# Tuning a minibinder against a bacterial Aha1-like domain

The target was a Bacillales protein containing a domain that resembles the C-terminal domain of activator of Hsp90 ATPase homologues 1 and 2. Its site ran from a helical face, mixing methionines with charged residues, onto neighboring strands and loops bearing aromatic side chains. All structures and binding effects described here were predicted, not measured.

Target sequence: MEHNTIEQEIFIDAPVQKVWEFVSAPAWWVGENGPDHITIDGNRVVAECKYGRFPVLIETTNAPSSIACRWASSYPGEEPKAGNSTLVEFSLTPENGGTQLKVTESGFAHLDAPESDQIRFFEENSEGWSMMLNVIKDRAQ

Starting 68-residue binder: REWVEQVRRMMERAQERLRALGLPELAEELARLEPSPEMAPRLFPIFLNVRAGDPERMRAFVEDMRRR

The predicted pose of the binder on its target:
Amino acid sequence: MEHNTIEQEIFIDAPVQKVWEFVSAPAWWVGENGPDHITIDGNRVVAECKYGRFPVLIETTNAPSSIACRWASSYPGEEPKAGNSTLVEFSLTPENGGTQLKVTESGFAHLDAPESDQIRFFEENSEGWSMMLNVIKDRAQ
Amino acid sequence: REWVEQVRRMMERAQERLRALGLPELAEELARLEPSPEMAPRLFPIFLNVRAGDPERMRAFVEDMRRR
Repeated sequence: MEHNTIEQEIFIDAPVQKVWEFVSAPAWWVGENGPDHITIDGNRVVAECKYGRFPVLIETTNAPSSIACRWASSYPGEEPKAGNSTLVEFSLTPENGGTQLKVTESGFAHLDAPESDQIRFFEENSEGWSMMLNVIKDRAQ
Repeated sequence: REWVEQVRRMMERAQERLRALGLPELAEELARLEPSPEMAPRLFPIFLNVRAGDPERMRAFVEDMRRR
């Protein structure tokens, strides 16, 4: 399905470890100036801000090169589970003294929603990641 | 800058969703804001608030966007 997986990349002129600091903390994905308030319980991270709460389940971490998280961004505030969630993966590769950062978000075609909603969520998050990769770049320098 | 066009597109999508949810006054308030790079860190929260359909949170994020 052509609307199942977002895949985007950006080159960041900063060391892998610096980029990792922002990418490995899901609160930075939704926080205005980084984490406002977070709760950590094992692999469950909840970012809380004035816009709501965003539970994220960290599934794997290979610091400083990759992290995979599951979130229910299409249903804000819900705990991630089958049918309401997508998998977000970041991959960081050292390149020419900087970092090639790749993000994928997959599983939109498996959401328990009409296909028109699945496509809308895919398109909205694709635009969101395009912007957030630039935000991460600016934060890392 | 490329960011401004990306911000504009995302704000336009939020406006469409606000109208579809029956909140055209909020959509018009958002439409009056000039897109700027300072809005970029808030773009995912904008889409998430619109998806939640919570009028109080939607009004709060429109007010936050005005601060800049």

The binder's helix 1 lay along the target's helical face, helix 3 crossed the middle of the site, and helix 4 reached target K50 and Y51. Every mutation was made in the binder, on the running best of the moment.

## Mutant 1

R17→S, F47→A and N49→I were together computed to be unfavorable. Serine removed a positive charge near target R120, and isoleucine added target F54 to its position's contact with Y51. Alanine, however, lost the ring's packing against target E124, which may have outweighed both.

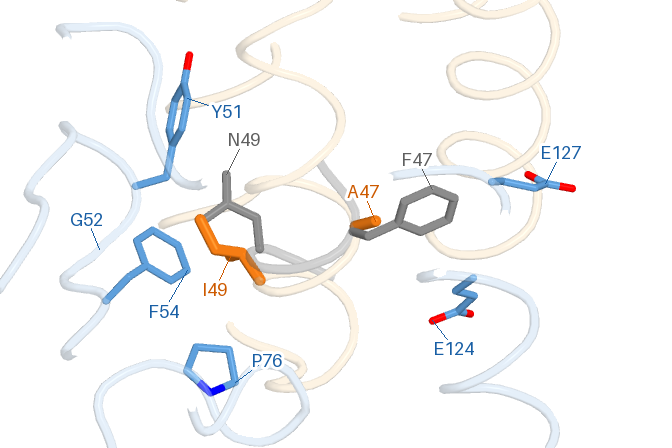
N49→I and F47→A near target Y51, F54 and E124, with old side chains gray, new ones orange and target residues blue. These views use one predicted model apiece and draw its polar contacts as dashes; the text follows the consensus of the predictions, so the two can differ.

## Mutant 2

Combining F44→M, L48→V and F61→V was computed to be strongly unfavorable. Binder F44 had covered target G128, W129 and M132, L48 had met target F54 and S73, and F61 had grazed target Y51. Shrinking all three plausibly undermined the hydrophobic patch, but the mutant could not be placed reliably.

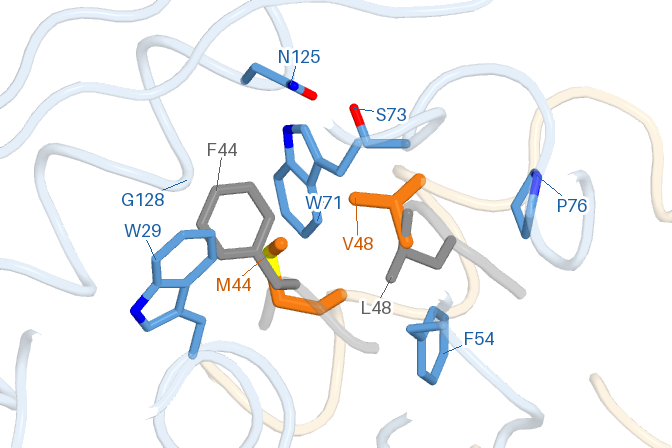
F44→M and L48→V, overlaid on the earlier pose, near target F54, S73 and G128.

## Mutant 3

For Q6→R, F44→Y and R67→W, the computed effect was unfavorable. The glutamine had hydrogen-bonded to target S130 and the original arginine had paired with target E32, while tyrosine added a hydroxyl at a largely nonpolar contact. With the new pose uncertain, the cause stayed open.

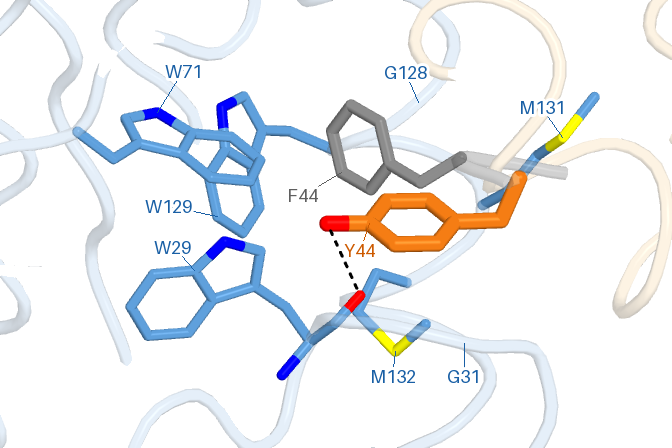
F44→Y near target G128, W129 and M132.

## Mutant 4

W3→L with R51→Q was computed to be favorable and became the running best. Leucine kept target V135 but gave up N134 and D138. Glutamine rested on target Y51, abandoning arginine's bonds to target S73, E124 and N125. Binder Q6 gained a hydrogen bond to the target S130 backbone and binder N49 reached target P76, but the contacts did not readily explain the improvement.

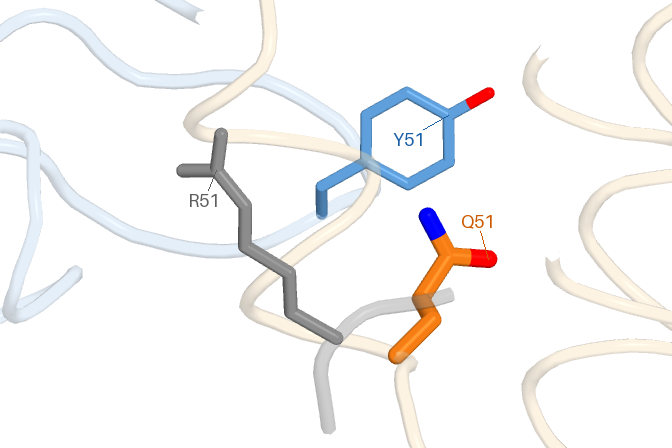
R51→Q beside target Y51, with the old binder overlaid on the new pose.

## Mutant 5

The pair L3→F and F61→V was computed to be strongly unfavorable. Position 3 moved from target V135 to M131 and N134, while valine still touched target Y51. Losing an aromatic partner for that tyrosine may have mattered, though neither mutation was tested alone.

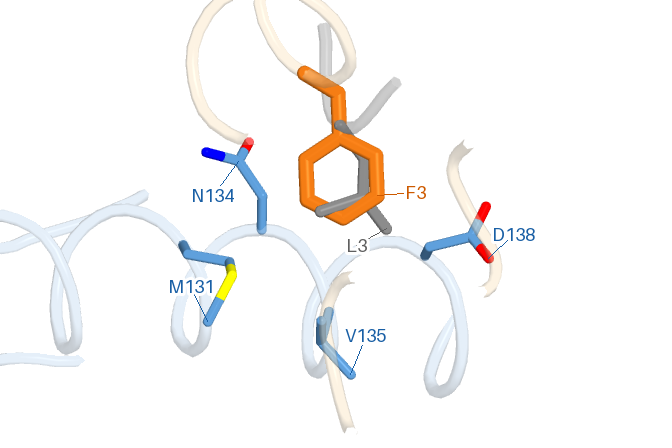
L3→F near target M131, N134 and V135.

## Mutant 6

F44→S with F61→W came out strongly unfavorable in the computation. Binder F44 had been packed among target W71, G128, W129 and M132, and F61 against target Y51. A small polar serine probably could not fill the first site, but no dependable pose emerged.

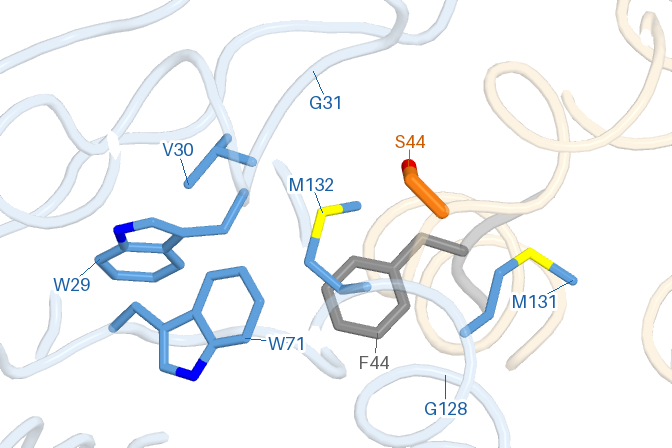
F44→S near target W71, G128 and M132.

## Mutant 7

Together, E2→G, N49→E and D64→H were computed to be highly unfavorable. Binder E2 had only brushed target N134 and N49 had touched target P76, whereas D64 had held a salt bridge to target K50 and a hydrogen bond to Y51. Removing that carboxylate was one plausible cost, although the mutant's placement was unresolved.

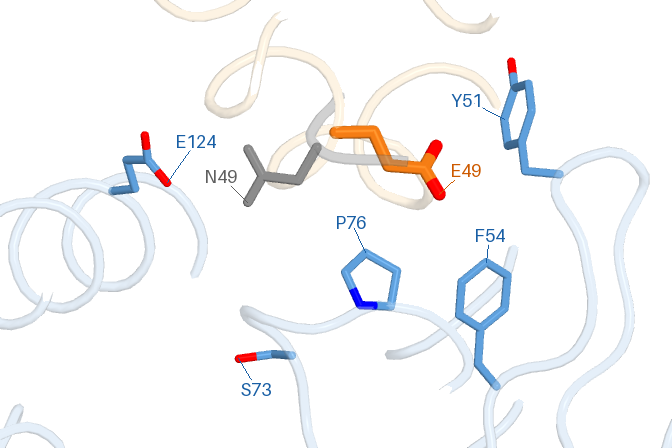
N49→E, overlaid on the earlier pose, near target Y51 and P76.

## Mutant 8

P41→A, I46→A and Q51→R were computed to be strongly favorable, and all three were carried forward. The restored arginine paired with target E124, hydrogen-bonded to N125 and the S73 backbone, and lay against F121. Binder A41 touched target G31 as well as E32, while A46 relinquished isoleucine's contacts with target F54, S73 and P76. Arginine's reach and charge probably helped, but its share could not be separated from the alanines'.

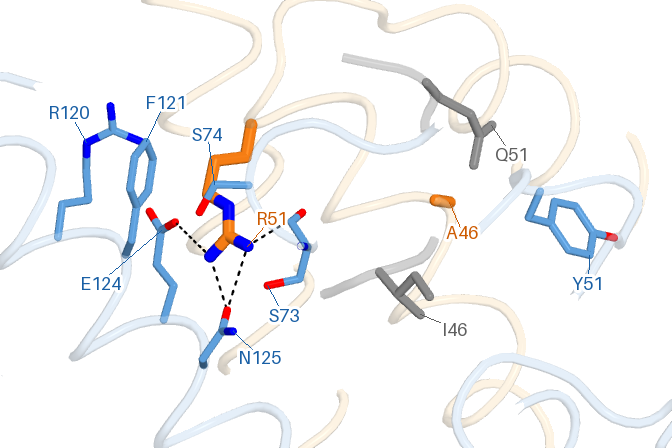
Q51→R and I46→A near target S73, E124 and N125, with the old binder overlaid on the new pose.

## Mutant 9

On its own, R42→P was computed to be unfavorable. Proline still touched target E32 but lost the salt bridge to it, along with the packing on target Y51. Binder R68 picked up that glutamate, apparently without making up the difference.

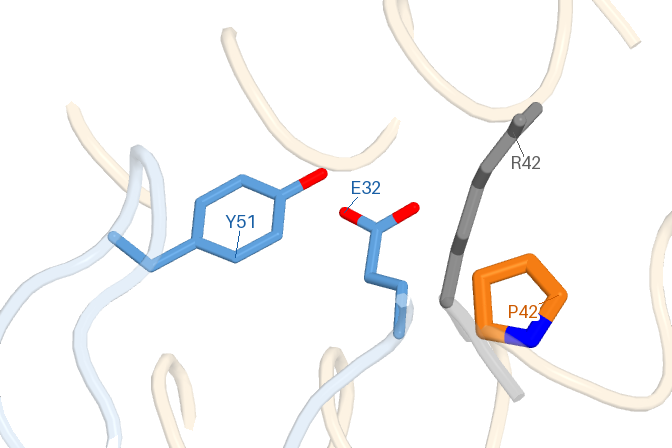
R42→P beside target E32 and Y51.

## Mutant 10

The computed effect of L48→M, R51→L and R57→V was strongly unfavorable. Methionine kept target S73 but lost F54 and W71. Leucine merely leaned on target E124, and valine lost a hydrogen bond to the target K50 backbone. Nonpolar side chains could not reproduce either arginine's bonds, which likely contributed.

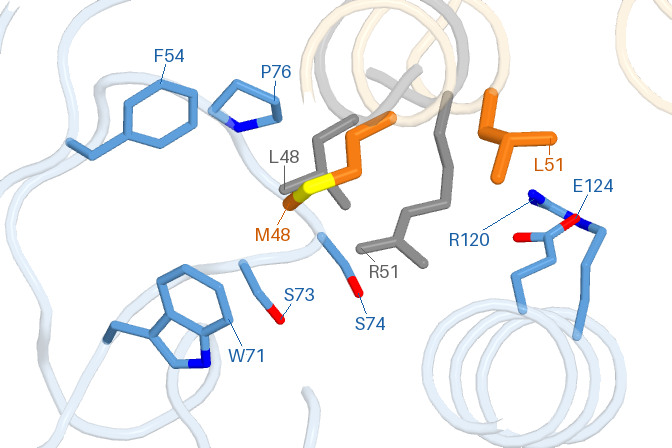
L48→M and R51→L near target F54, W71, S73 and E124.

## Mutant 11

The single mutation N49→A was computed to be unfavorable. Asparagine had hydrogen-bonded to the target Y51 backbone and touched P76, whereas alanine only packed against Y51. That suggested a useful role for the amide beside these loops.

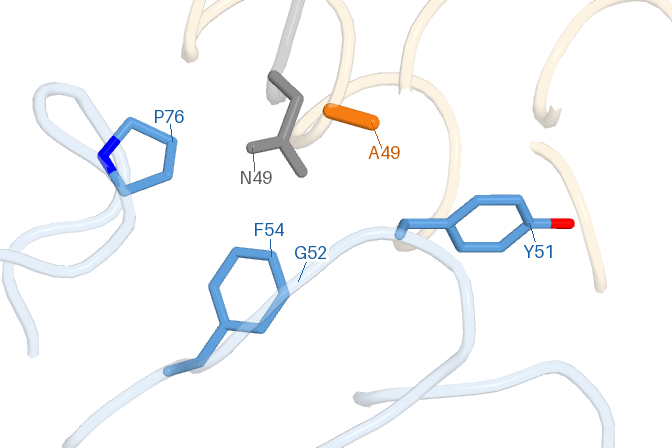
N49→A near target Y51 and P76.

## Mutant 12

R17→E plus F61→I was computed to be markedly unfavorable. Glutamate turned a repulsion from target R120 into a salt bridge, but sat close to the acidic target E124. Isoleucine stayed on target Y51, while binder N49 and A52 lost target P76. The new repulsion or the missing ring could have been responsible.

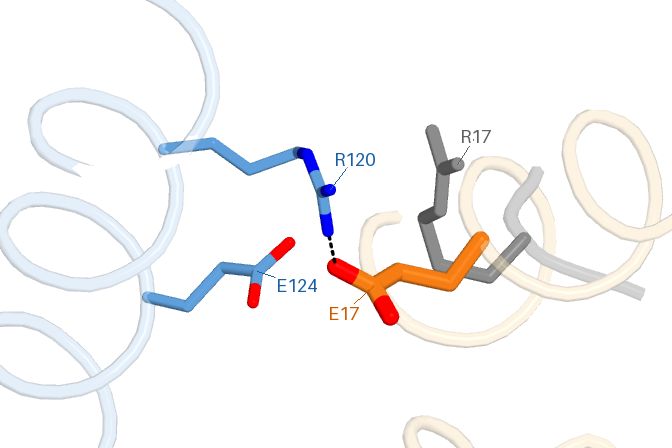
R17→E near target R120 and E124.

## Mutant 13

Q6→E, A41→G and L48→R gave a strongly unfavorable computed result. Glutamate lost the hydrogen bond to target N134, and glycine only skimmed target G31 and E32. Arginine kept leucine's partners and added bonds to the target A72 and S73 backbone, but placing a charge among aromatics may have cost more than those bonds returned.

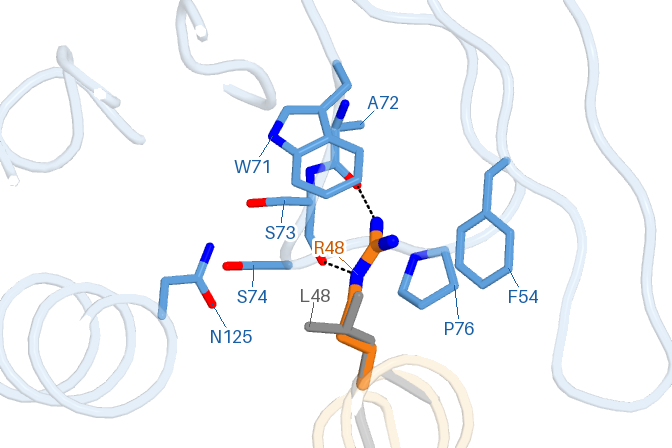
L48→R near target F54, W71, A72 and S73.

## Mutant 14

As a set, F44→L, F47→N and R51→K were computed to be strongly unfavorable. Leucine lost target W71, and the binder shifted: positions 47 and 51 both left target E124 for E32, and binder R13 lost its packing on the target helix. Keeping a positive charge at 51 did not preserve arginine's network in this combination.

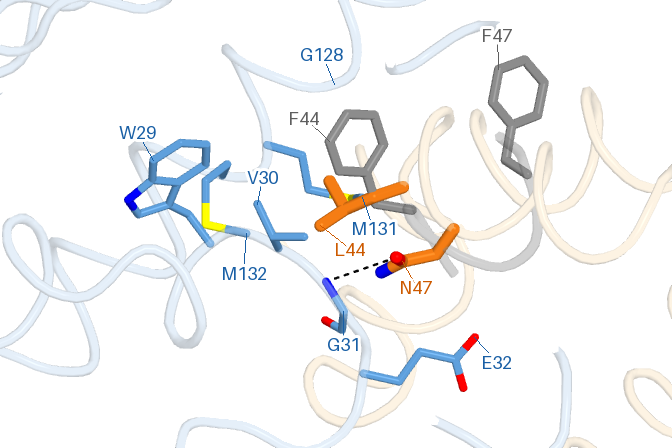
F44→L and F47→N near target G31, E32, G128 and M132.

## Mutant 15

R42→L alone was computed to be strongly unfavorable. Leucine retained the packing on target E32 and Y51 but could not form the salt bridge. Read alongside the proline mutant, this pointed to a role for charge, though the contacts did not explain why leucine fared worse.

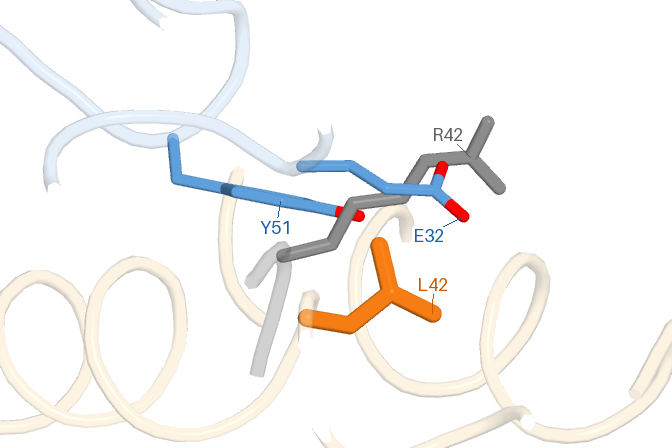
R42→L beside target E32 and Y51.

## Mutant 16

Introducing R57→E and F61→D was computed to be highly unfavorable. Position 57 lost its hold on the target K50 backbone and Y51, while aspartate remained against that tyrosine. Carboxylates presumably made poor substitutes for a hydrogen-bond donor and a nonpolar ring.

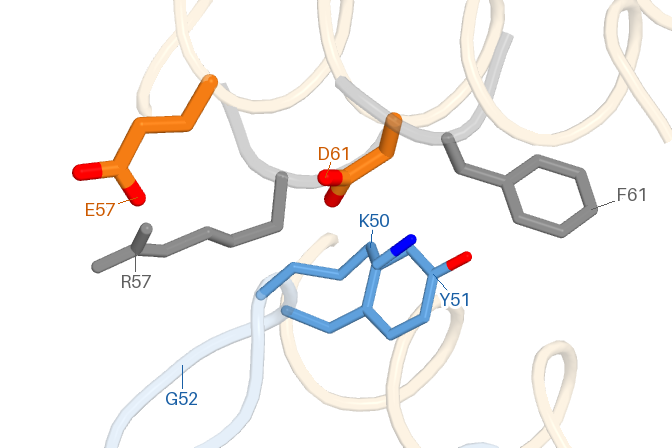
R57→E and F61→D near target K50, Y51 and G52.

## Mutant 17

L48→R with R57→A was computed to be unfavorable. Arginine again kept target F54, W71 and S73, now bonding to the backbone of V30 and S73. Alanine stayed on target Y51 but lost the bond to K50. That loss, or the cost of burying a charge, may have offset the new bonds.

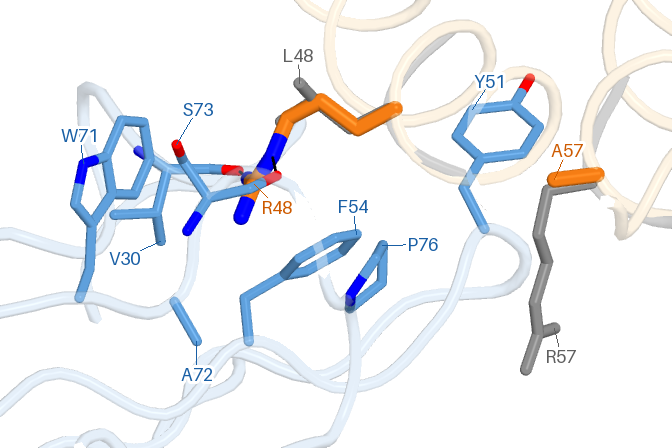
L48→R and R57→A near target V30, Y51, F54 and S73.

## Mutant 18

F44→W was computed to be favorable and became the running best. Tryptophan kept target G128, M131 and M132 and exchanged W71 for N125. Glycine leaves a hollow on a helix surface, which the broad indole plausibly filled better. The gain came even though binder L48 lost target W71 and binder R51 lost its bond to target S73.

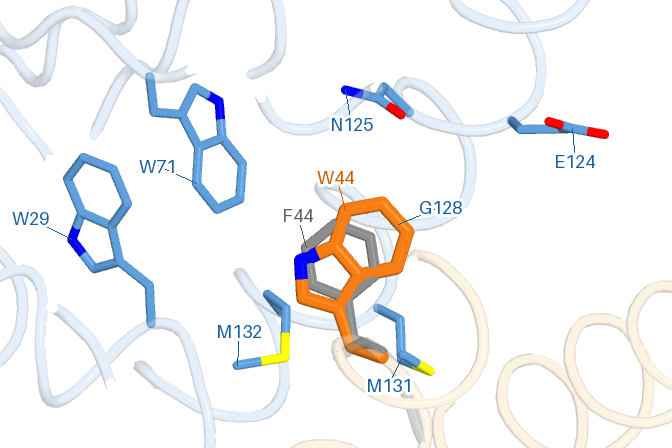
F44→W near target N125, G128, M131 and M132.

## The final design and the target's preferences

The best design overall was mutant 18, computed to be far more favorable than the start. It carried W3→L, P41→A, F44→W and I46→A, with arginine back at 51.

Final sequence: RELVEQVRRMMERAQERLRALGLPELAEELARLEPSPEMAARLWPAFLNVRAGDPERMRAFVEDMRRR

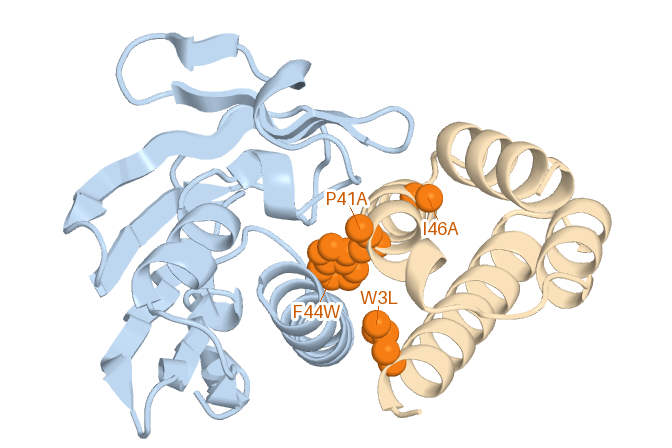
The final complex, with the target pale blue, the binder pale orange and side chains differing from the start as orange spheres.

The predictions favored an interface centered on binder helix 3. Single mutations gave the clearest evidence: tryptophan at 44 over target G128 and its neighboring methionines, arginine at 42 near target E32, and asparagine at 49 beside target P76. The polar bonds proposed for the latter two were absent from the final model, so those explanations remained tentative.

Combined mutations gave softer support for leucine at 48 against target F54, arginine at 51 reaching target E124 and N125, and glutamine at 6 beside target S130. They also favored keeping binder R57, F61 and D64 around target K50 and Y51. Leucine at 3 and alanines at 41 and 46 succeeded only alongside other changes.

The predictions disfavored uncharged replacements at 42, and combinations that shrank the rings at 44 or 61, put a charge at 48 or removed arginine from 57. An extra hydrogen bond or salt bridge did not by itself guarantee better predicted binding.